# Substitutions at the interface of a nanobody with a cytoplasmic protein

The target was a cytoplasmic protein, or possibly one domain of it, with the sequence: MSHDDPAVTNPGLYRVMFENERVRVLEYRDEPGDRTRPHRHPDSVMVTLSAFRRRVSSGGHSVELALGAGEARWLGAQEHTGENIGDTATHGIFIELKEPGPASAGDGPAPLGPAPARP

The binder was a nanobody (VHH), with the starting sequence: QVQLQESGGGLVQAGGSLRLSCAASERPISDYVAGWYRQAPGKEREFVATINDDGSTYYADSVKGRFTISRDNAKNTVYLQMNSLKPEDTAVYYCAAFSTGGGTFSDYWGQGTQVTVSS

A model of the two together, with the target as the first chain:
């Protein structure tokens, strides 16, 4: 468990901003070309603070995403690596939920990467 | 590349205190996220504490309230003040420095210092 925690496995990239009994808030910052070690997120809300492009990978699968600044996206619990494949910094906030949600348990495995925006 | 040397380990009775030091050379330690990890015999290395380049800190639950990480930039040294020591704190303690981005992620580790807490 602690050996897959983003703040423990990638301490130069993920830093803890806030933590209580219900949530932990991580700040993530990297530069073009940076890659993470494998790590596991719980169910989280991801908020972008910069525009960026990333490749997110798990197992033999990957997805590429391009996000603008100021977006909020759901990140279902998952283990993955990330790579900055763009020409701008990745800067974002992860609000990790400590209580498991019944919706994520009922929908099967989370898709790789953050969920698409909803209307 | 930053080089790290731990000192201050030893034998102490339960309830006692020790202060570990991690002297950095070749680069300022303040350019890195610095941390302490520990490894007991037969166990995986585990996270203890980090101090970010901005001075903010994060602790493993098992040491919160008992251990304090700090940094003295003038001496290029990171400290771990360990109070209320327990036998389960017995381990080799490692200082680490982690890059904060820039195209590679690199971990730098000291050789470790033994802490033994007797009952």
């Amino acid at each position: 468990m602690s050996h897959d925690d983003p703040a423990v496995t990638n301490p130069g990239l993920y830093r803890v901003m806030f933590e209580n009994e219900r949530v932990r808030v991580l700040e993530y910052r990297d530069e073009p070309g940076d890659r993470t070690r494998p790590h596991r997120h719980p169910d989280s809300v991801m908020v972008t603070l910069s525009a960026f492009r990333r490749r997110v990978s798990s197992g033999g699968h990957s997805v590429e995403l391009a996000l603008g600044a100021g977006e909020a996206r759901w990140l279902g619990a998952q283990e993955h690596t990330g790579e900055n494949i763009g020409d701008t910094a990745t800067h974002g906030i992860f609000i990790e939920l400590k209580e498991p949600g019944p919706a994520s348990a009922g929908d099967g495995p989370a898709p790789l990467g953050p969920a698409p925006a909803r209307p | 590349q930053v080089q790290l040397q731990e000192s201050g380990g030893g034998l102490v009775q339960a309830g006692g205190s020790l202060r570990l030091s991690c002297a950095a050379s070749e680069r300022p330690i303040s350019d890195y996220v610095a941390g302490w990890y520990r490894q007991a015999p037969g166990k995986e290395r585990e996270f203890v504490a980090t101090i970010n380049d901005d001075g903010s800190t994060y602790y493993a639950d098992s040491v919160k309230g008992r251990f304090t990480i700090s940094r003295d930039n003038a001496k290029n040294t990171v400290y771990l003040q360990m109070n209320s020591l327990k036998p389960e704190d017995t381990a080799v303690y490692y200082c680490a420095a982690f890059s904060t981005g820039g195209g590679t992620f690199s971990d730098y580790w000291g050789q470790g210092t033994q802490v033994t807490v007797s009952s």

Residues are numbered sequentially along each chain, not by an antibody scheme. The target site combined nonpolar residues (Val8, Pro11 and Val16) with charged ones (Arg15, Glu19, Arg24, Asp34 and Arg37). The nanobody's CDR2 faced the strand residues, CDR1 and CDR3 met the loops, and the framework covered helical Val8. All structures and binding changes came from computational assessment of predicted interfaces, not from measurement. Each design was compared with its parent, the best design up to that point.

1. D54G/F98N/D107Q replaced binder Asp54 and Asp107, which formed salt bridges with target Arg15 and Arg37 respectively, and Phe98, which lay against target Pro11. Predicted binding was greatly reduced, and the complex could not be modelled reliably. Losing charge pairing and nonpolar contact together was a plausible cause.

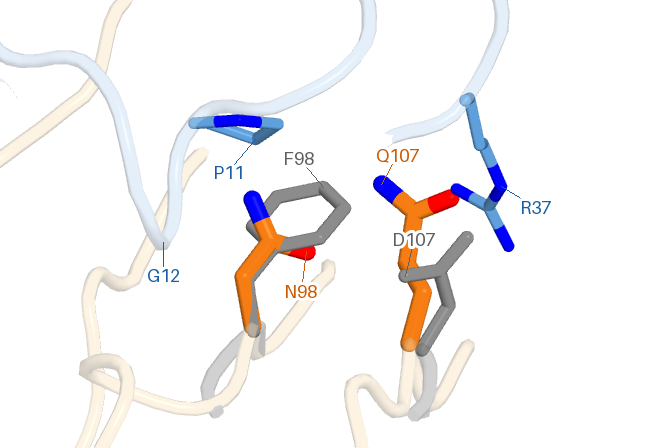
F98N/D107Q laid onto the parent's pose near target Pro11, Gly12 and Arg37, with old side chains gray, new ones orange and target residues blue. These views use one predicted model apiece and draw its polar contacts as dashes; the text counts only contacts that most of the models share.

2. D107S changed only the CDR3 aspartate paired with target Arg37. Predicted affinity fell sharply, and no dependable pose emerged. Serine is short and neutral, so the result suggested that the salt bridge was an important anchor.

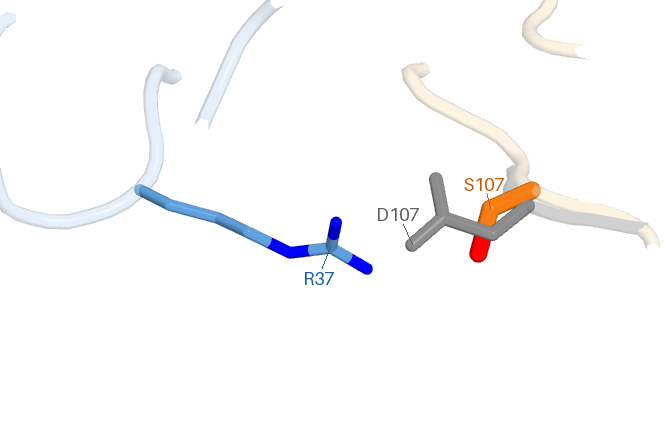
D107S laid onto the parent's pose beside target Arg37.

3. V33Y/G103K/F105E altered CDR1 Val33, which touched target Pro11, and two CDR3 residues: Gly103, whose backbone hydrogen-bonded to target Asp34, and Phe105, which rested against target Arg37. The combination was computed to be highly unfavorable. Its contacts were uncertain, but crowding by tyrosine, a less flexible loop or loss of the phenyl ring could have contributed.

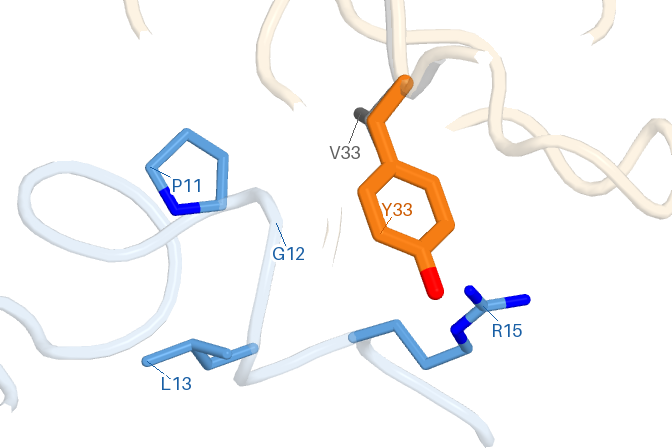
V33Y laid onto the parent's pose near target Pro11, Gly12, Leu13 and Arg15.

4. V33I/D54S/F105Y changed the binder residues contacting target Pro11, Arg15 and Arg37, respectively. This design was expected to be a much weaker binder and could not be placed with confidence. Serine gave up a charge, while the two conservative substitutions added bulk where space may have been limited.

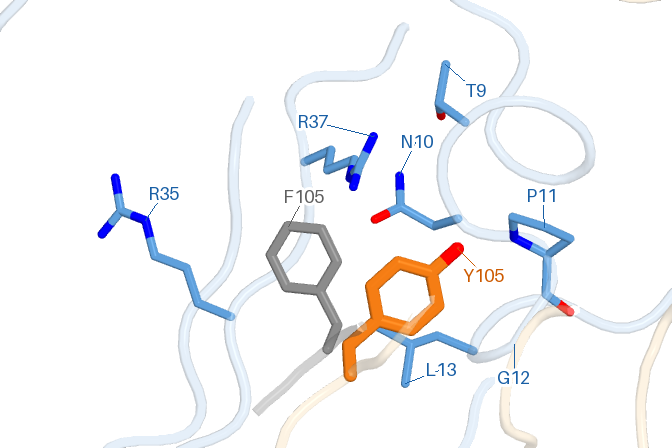
F105Y among target residues including Pro11, Leu13, Arg35 and Arg37.

5. N52R/T104S replaced CDR2 Asn52, which lay against target Arg15, and CDR3 Thr104, which grazed target Asp34. Predicted binding improved, and this design became the parent. Binder Arg52 hydrogen-bonded to the backbone of target Pro11 and contacted target Arg15 despite their like charges, while binder Ser104 had no persistent partner. The new bond may have helped, but binder Asp53 and Asp54 lost their salt bridges to Arg15, so the contacts did not fully explain the gain.

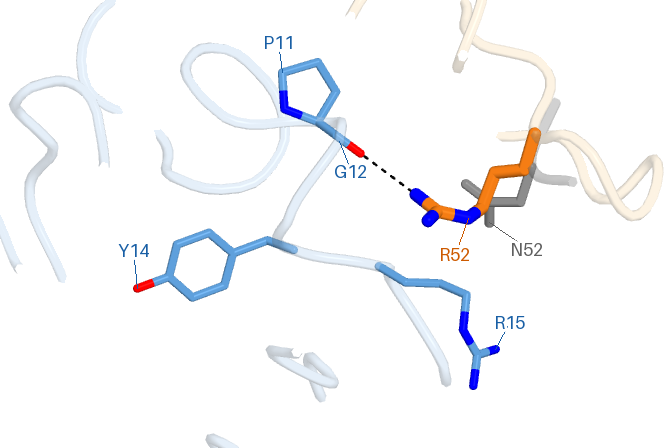
N52R with target Pro11, Gly12, Tyr14 and Arg15.

6. V33I/T50R/F105H altered binder Val33 and Thr50, in firm and marginal contact with target Pro11 respectively, and Phe105, now against target Arg35 and Thr36. The set was predicted to be very harmful, and its binding geometry was unresolved. Another arginine in CDR2, or a more polar ring in CDR3, may have suited the site poorly.

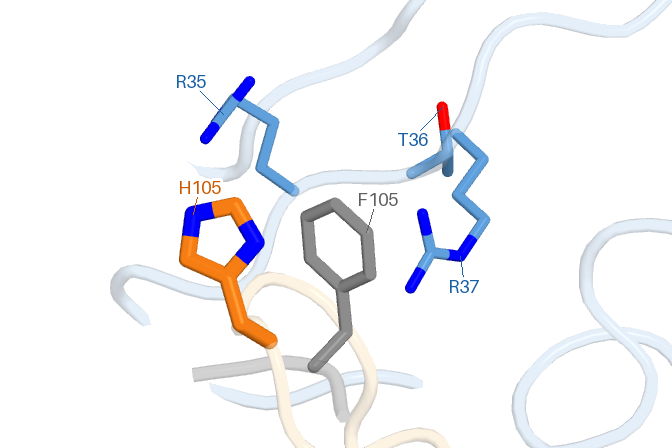
F105H laid onto the parent's pose near target Arg35, Thr36 and Arg37.

7. F98V/G102Q/D107N changed the CDR3 ring on target Pro11, a glycine whose backbone bonded to target Asp34, and the partner of target Arg37. Predicted affinity fell steeply, with no trustworthy model of the complex. Asparagine keeps aspartate's size without its charge, so the result agreed with design 2, although the other substitutions may also have mattered.

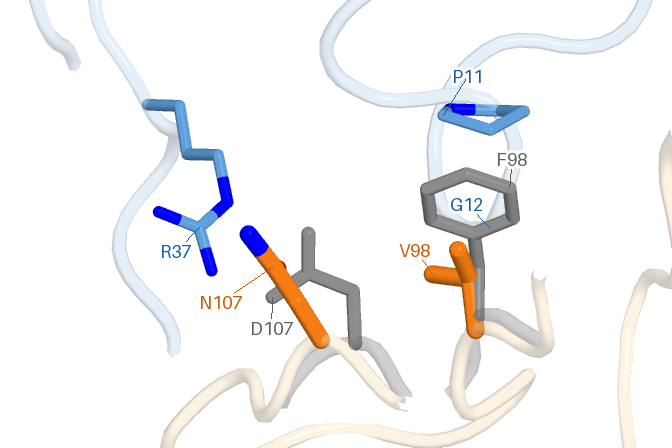
F98V/D107N laid onto the parent's pose near target Pro11, Gly12 and Arg37.

8. R52N/F98H/T100M reverted the binder arginine beside target Pro11 and Arg15, and replaced Phe98, on target Pro11, and Thr100, which brushed target Gly12 and Leu13. The combination was computed to be favorable and was carried forward. Binder Asn52 lay against Arg15, His98 kept the proline contact, and Met100 touched the target only lightly. Binder Asp53 and Asp54 regained their salt bridges, which may have outweighed a lost hydrogen bond from framework Tyr37 to the backbone of target Val8.

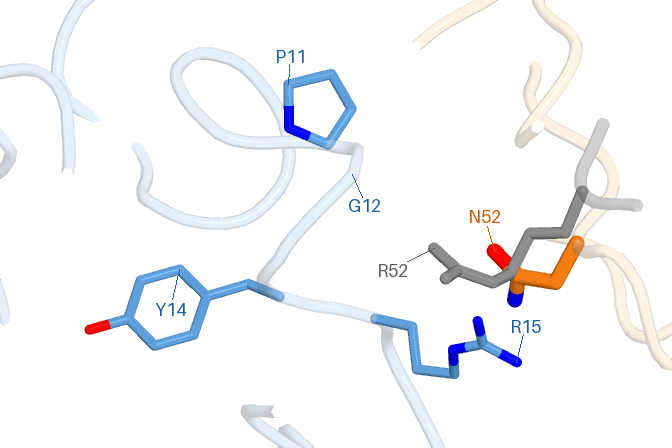
R52N with target Pro11, Gly12, Tyr14 and Arg15.

9. Y58T/F105R replaced CDR2 Tyr58, which touched target Val16 and hydrogen-bonded to target Glu19 and Arg24, and CDR3 Phe105, now against target Leu13 and Thr36. Predicted binding was much reduced. Binder Thr58 scarcely reached the surface, while Arg105 touched target Leu13 and bonded to the Pro11 backbone but lay near target Arg37. Lost tyrosine contacts and charge repulsion probably outweighed the gains, which included a restored bond from binder Gly103 to target Asp34.

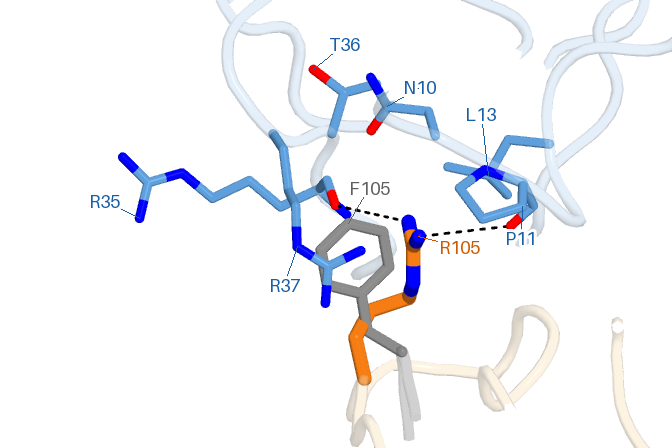
F105R among target residues including Pro11, Leu13 and Arg37.

10. H98L exchanged the CDR3 histidine on target Pro11 for leucine. It was predicted to be very harmful, and no reliable pose was found. Aromatic rings often stack well on proline, and a need for a flat ring would also fit the designs carrying asparagine or valine here.

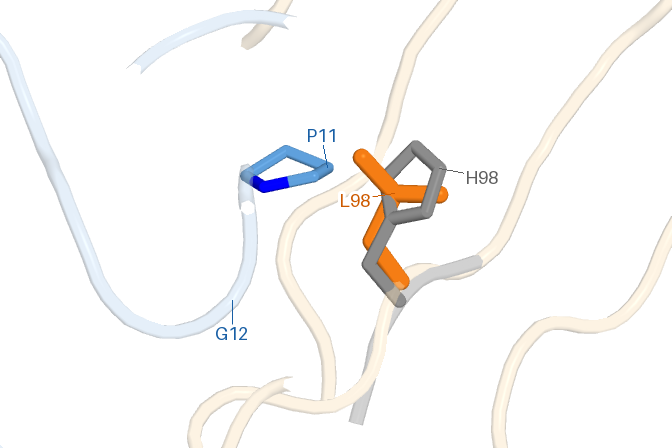
H98L laid onto the parent's pose near target Pro11 and Gly12.

11. D53N converted a CDR2 aspartate paired with target Arg15 into its amide. Predicted affinity fell, though less severely than in design 10. Binder Asn53 made no lasting contact, suggesting that charge had held the aspartate against the arginine.

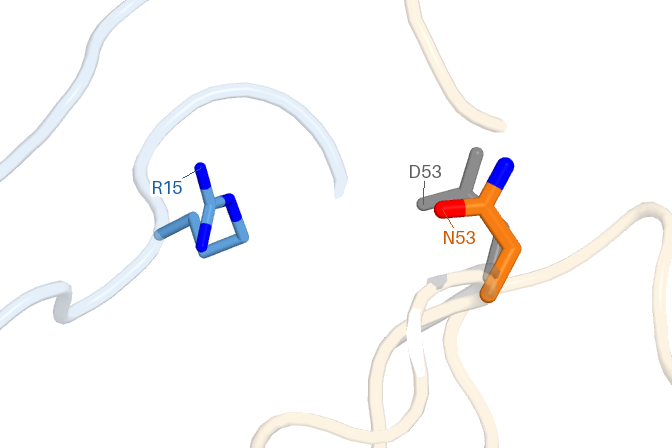
D53N beside target Arg15.

12. N52T/D54E changed the CDR2 asparagine resting on target Arg15 and an aspartate bridged to it. The design was expected to be a far weaker binder, and its placement was uncertain. Since charge was conserved, threonine's branching or glutamate's extra length may have disturbed the fit.

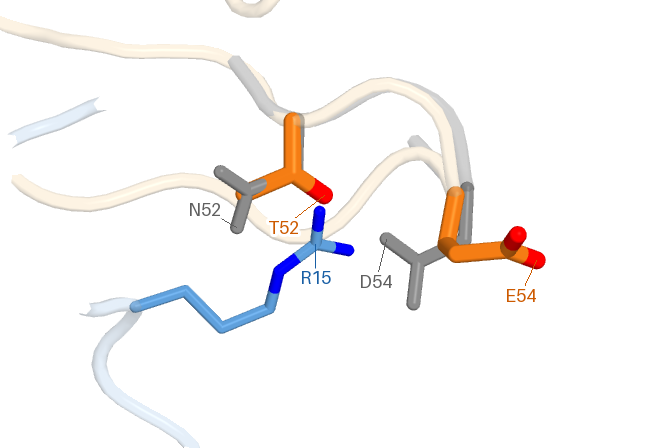
N52T/D54E laid onto the parent's pose beside target Arg15.

13. D53G/G101L replaced binder Asp53, paired with target Arg15, and Gly101, which skimmed target residues including Leu13, Arg29 and Asp34. The pair was computed to be strongly unfavorable and gave no credible pose. Removing the charge probably contributed, as in design 11, and leucine may have crowded CDR3.

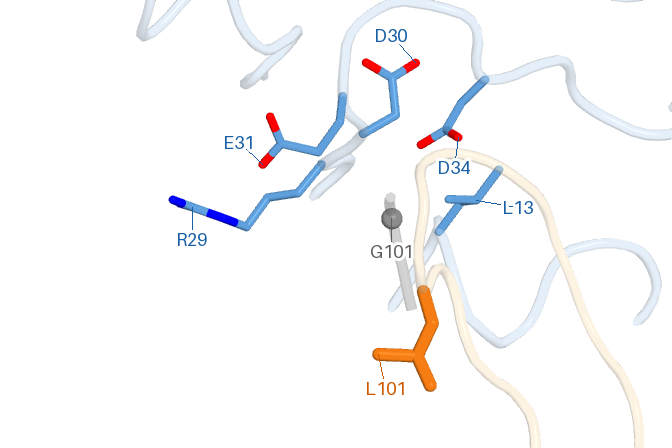
G101L laid onto the parent's pose near target Leu13, Arg29, Asp30, Glu31 and Asp34.

14. S99I/M100S/F105V altered CDR3 Ser99 and Met100, both in light contact around target Gly12, and Phe105, against target Leu13 and Thr36. Predicted binding was greatly reduced, and new contacts could not be assigned. Valine may have been too small to stand in for the ring, though its effect was not isolated.

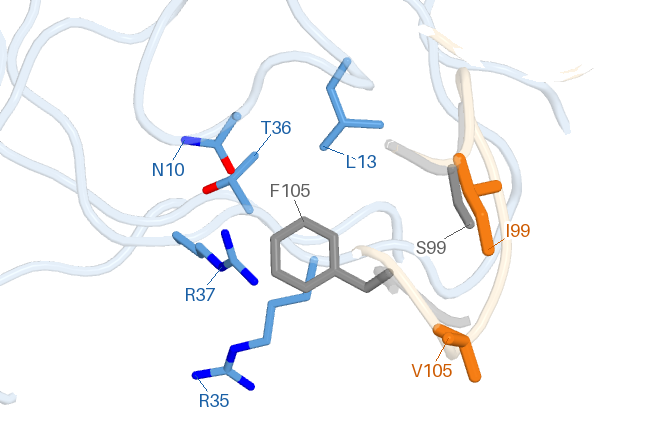
S99I/F105V with target Asn10, Leu13, Arg35, Thr36 and Arg37.

15. V33T/N52S/G102A changed binder Val33, now just grazing target Pro11 and Gly12; Asn52, against target Arg15; and Gly102, backbone-bonded to target Asp34. Predicted affinity fell sharply, leaving the pose in doubt. Added polarity in CDR1, a looser fit in CDR2 or a restricted CDR3 backbone could each have been responsible.

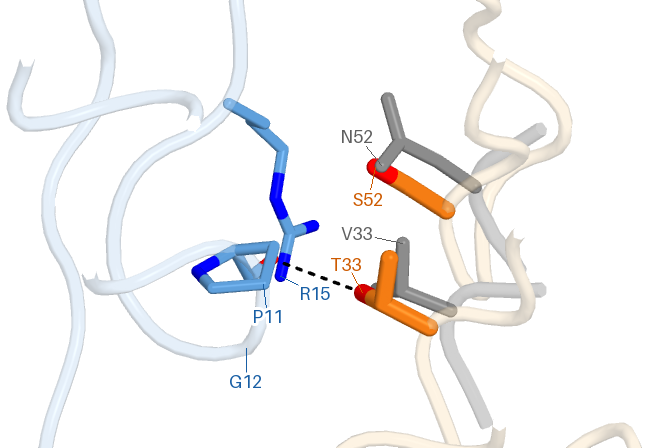
V33T/N52S laid onto the parent's pose near target Pro11, Gly12 and Arg15.

16. S106Y replaced a CDR3 serine that had no persistent target contact. Predicted affinity rose, and the substitution was kept. The tyrosine had no steady partner either, but the pose shifted: binder Met100 settled against target Leu13 and Asp34, and binder Gly103 formed a backbone-to-backbone hydrogen bond with target Arg35, while binder Gly102 lost its bond to Asp34. The benefit was probably indirect, perhaps through the conformation of CDR3.

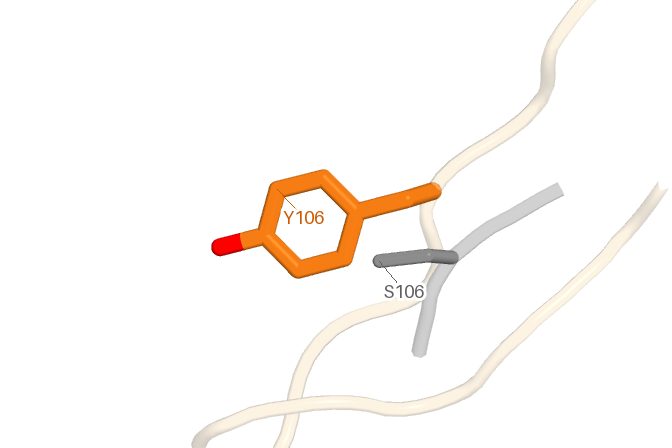
S106Y, with no target residue close enough to be drawn.

Design 16 was the best overall, with a confidently modelled interface and predicted binding much improved over the start. It carried F98H/T100M/T104S/S106Y, giving the sequence: QVQLQESGGGLVQAGGSLRLSCAASERPISDYVAGWYRQAPGKEREFVATINDDGSTYYADSVKGRFTISRDNAKNTVYLQMNSLKPEDTAVYYCAAHSMGGGSFYDYWGQGTQVTVSS

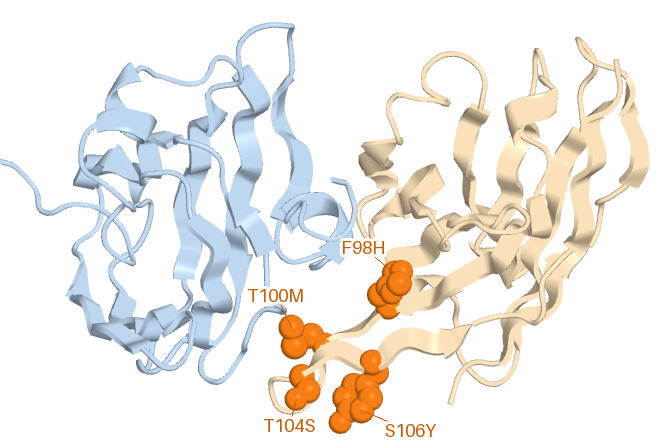
The final complex, with the target pale blue, the binder pale orange and side chains that differ from the start as orange spheres.

Against this target, the predictions favored aspartates facing arginines: binder Asp107 at target Arg37, and binder Asp53 and Asp54 at target Arg15, with Asn52 alongside. They also favored a flat ring at binder position 98 against target Pro11. Single substitutions supported the roles of positions 53, 98 and 107, whereas the other contact preferences were inferred from combined changes or the modelled structure.

In that structure, binder Phe105 lay among target Asn10, Pro11, Leu13 and Arg37, and binder Tyr58 covered target Ala7 and Val16 while bonding to Arg24. The binder's nonpolar Val33, Phe47 and Met100 met target Pro11, Val8 and Leu13, respectively. Binder Gly103 and Ser104 bonded to target Arg35, and framework Lys64 paired with target Glu19. The predictions favored keeping these contacts and the CDR3 glycines, with tyrosine at position 106 as indirect support. They disfavored neutralizing the aspartates or removing the contacting rings, and even conservative changes fared poorly in combinations involving binder positions 33, 54 or 105.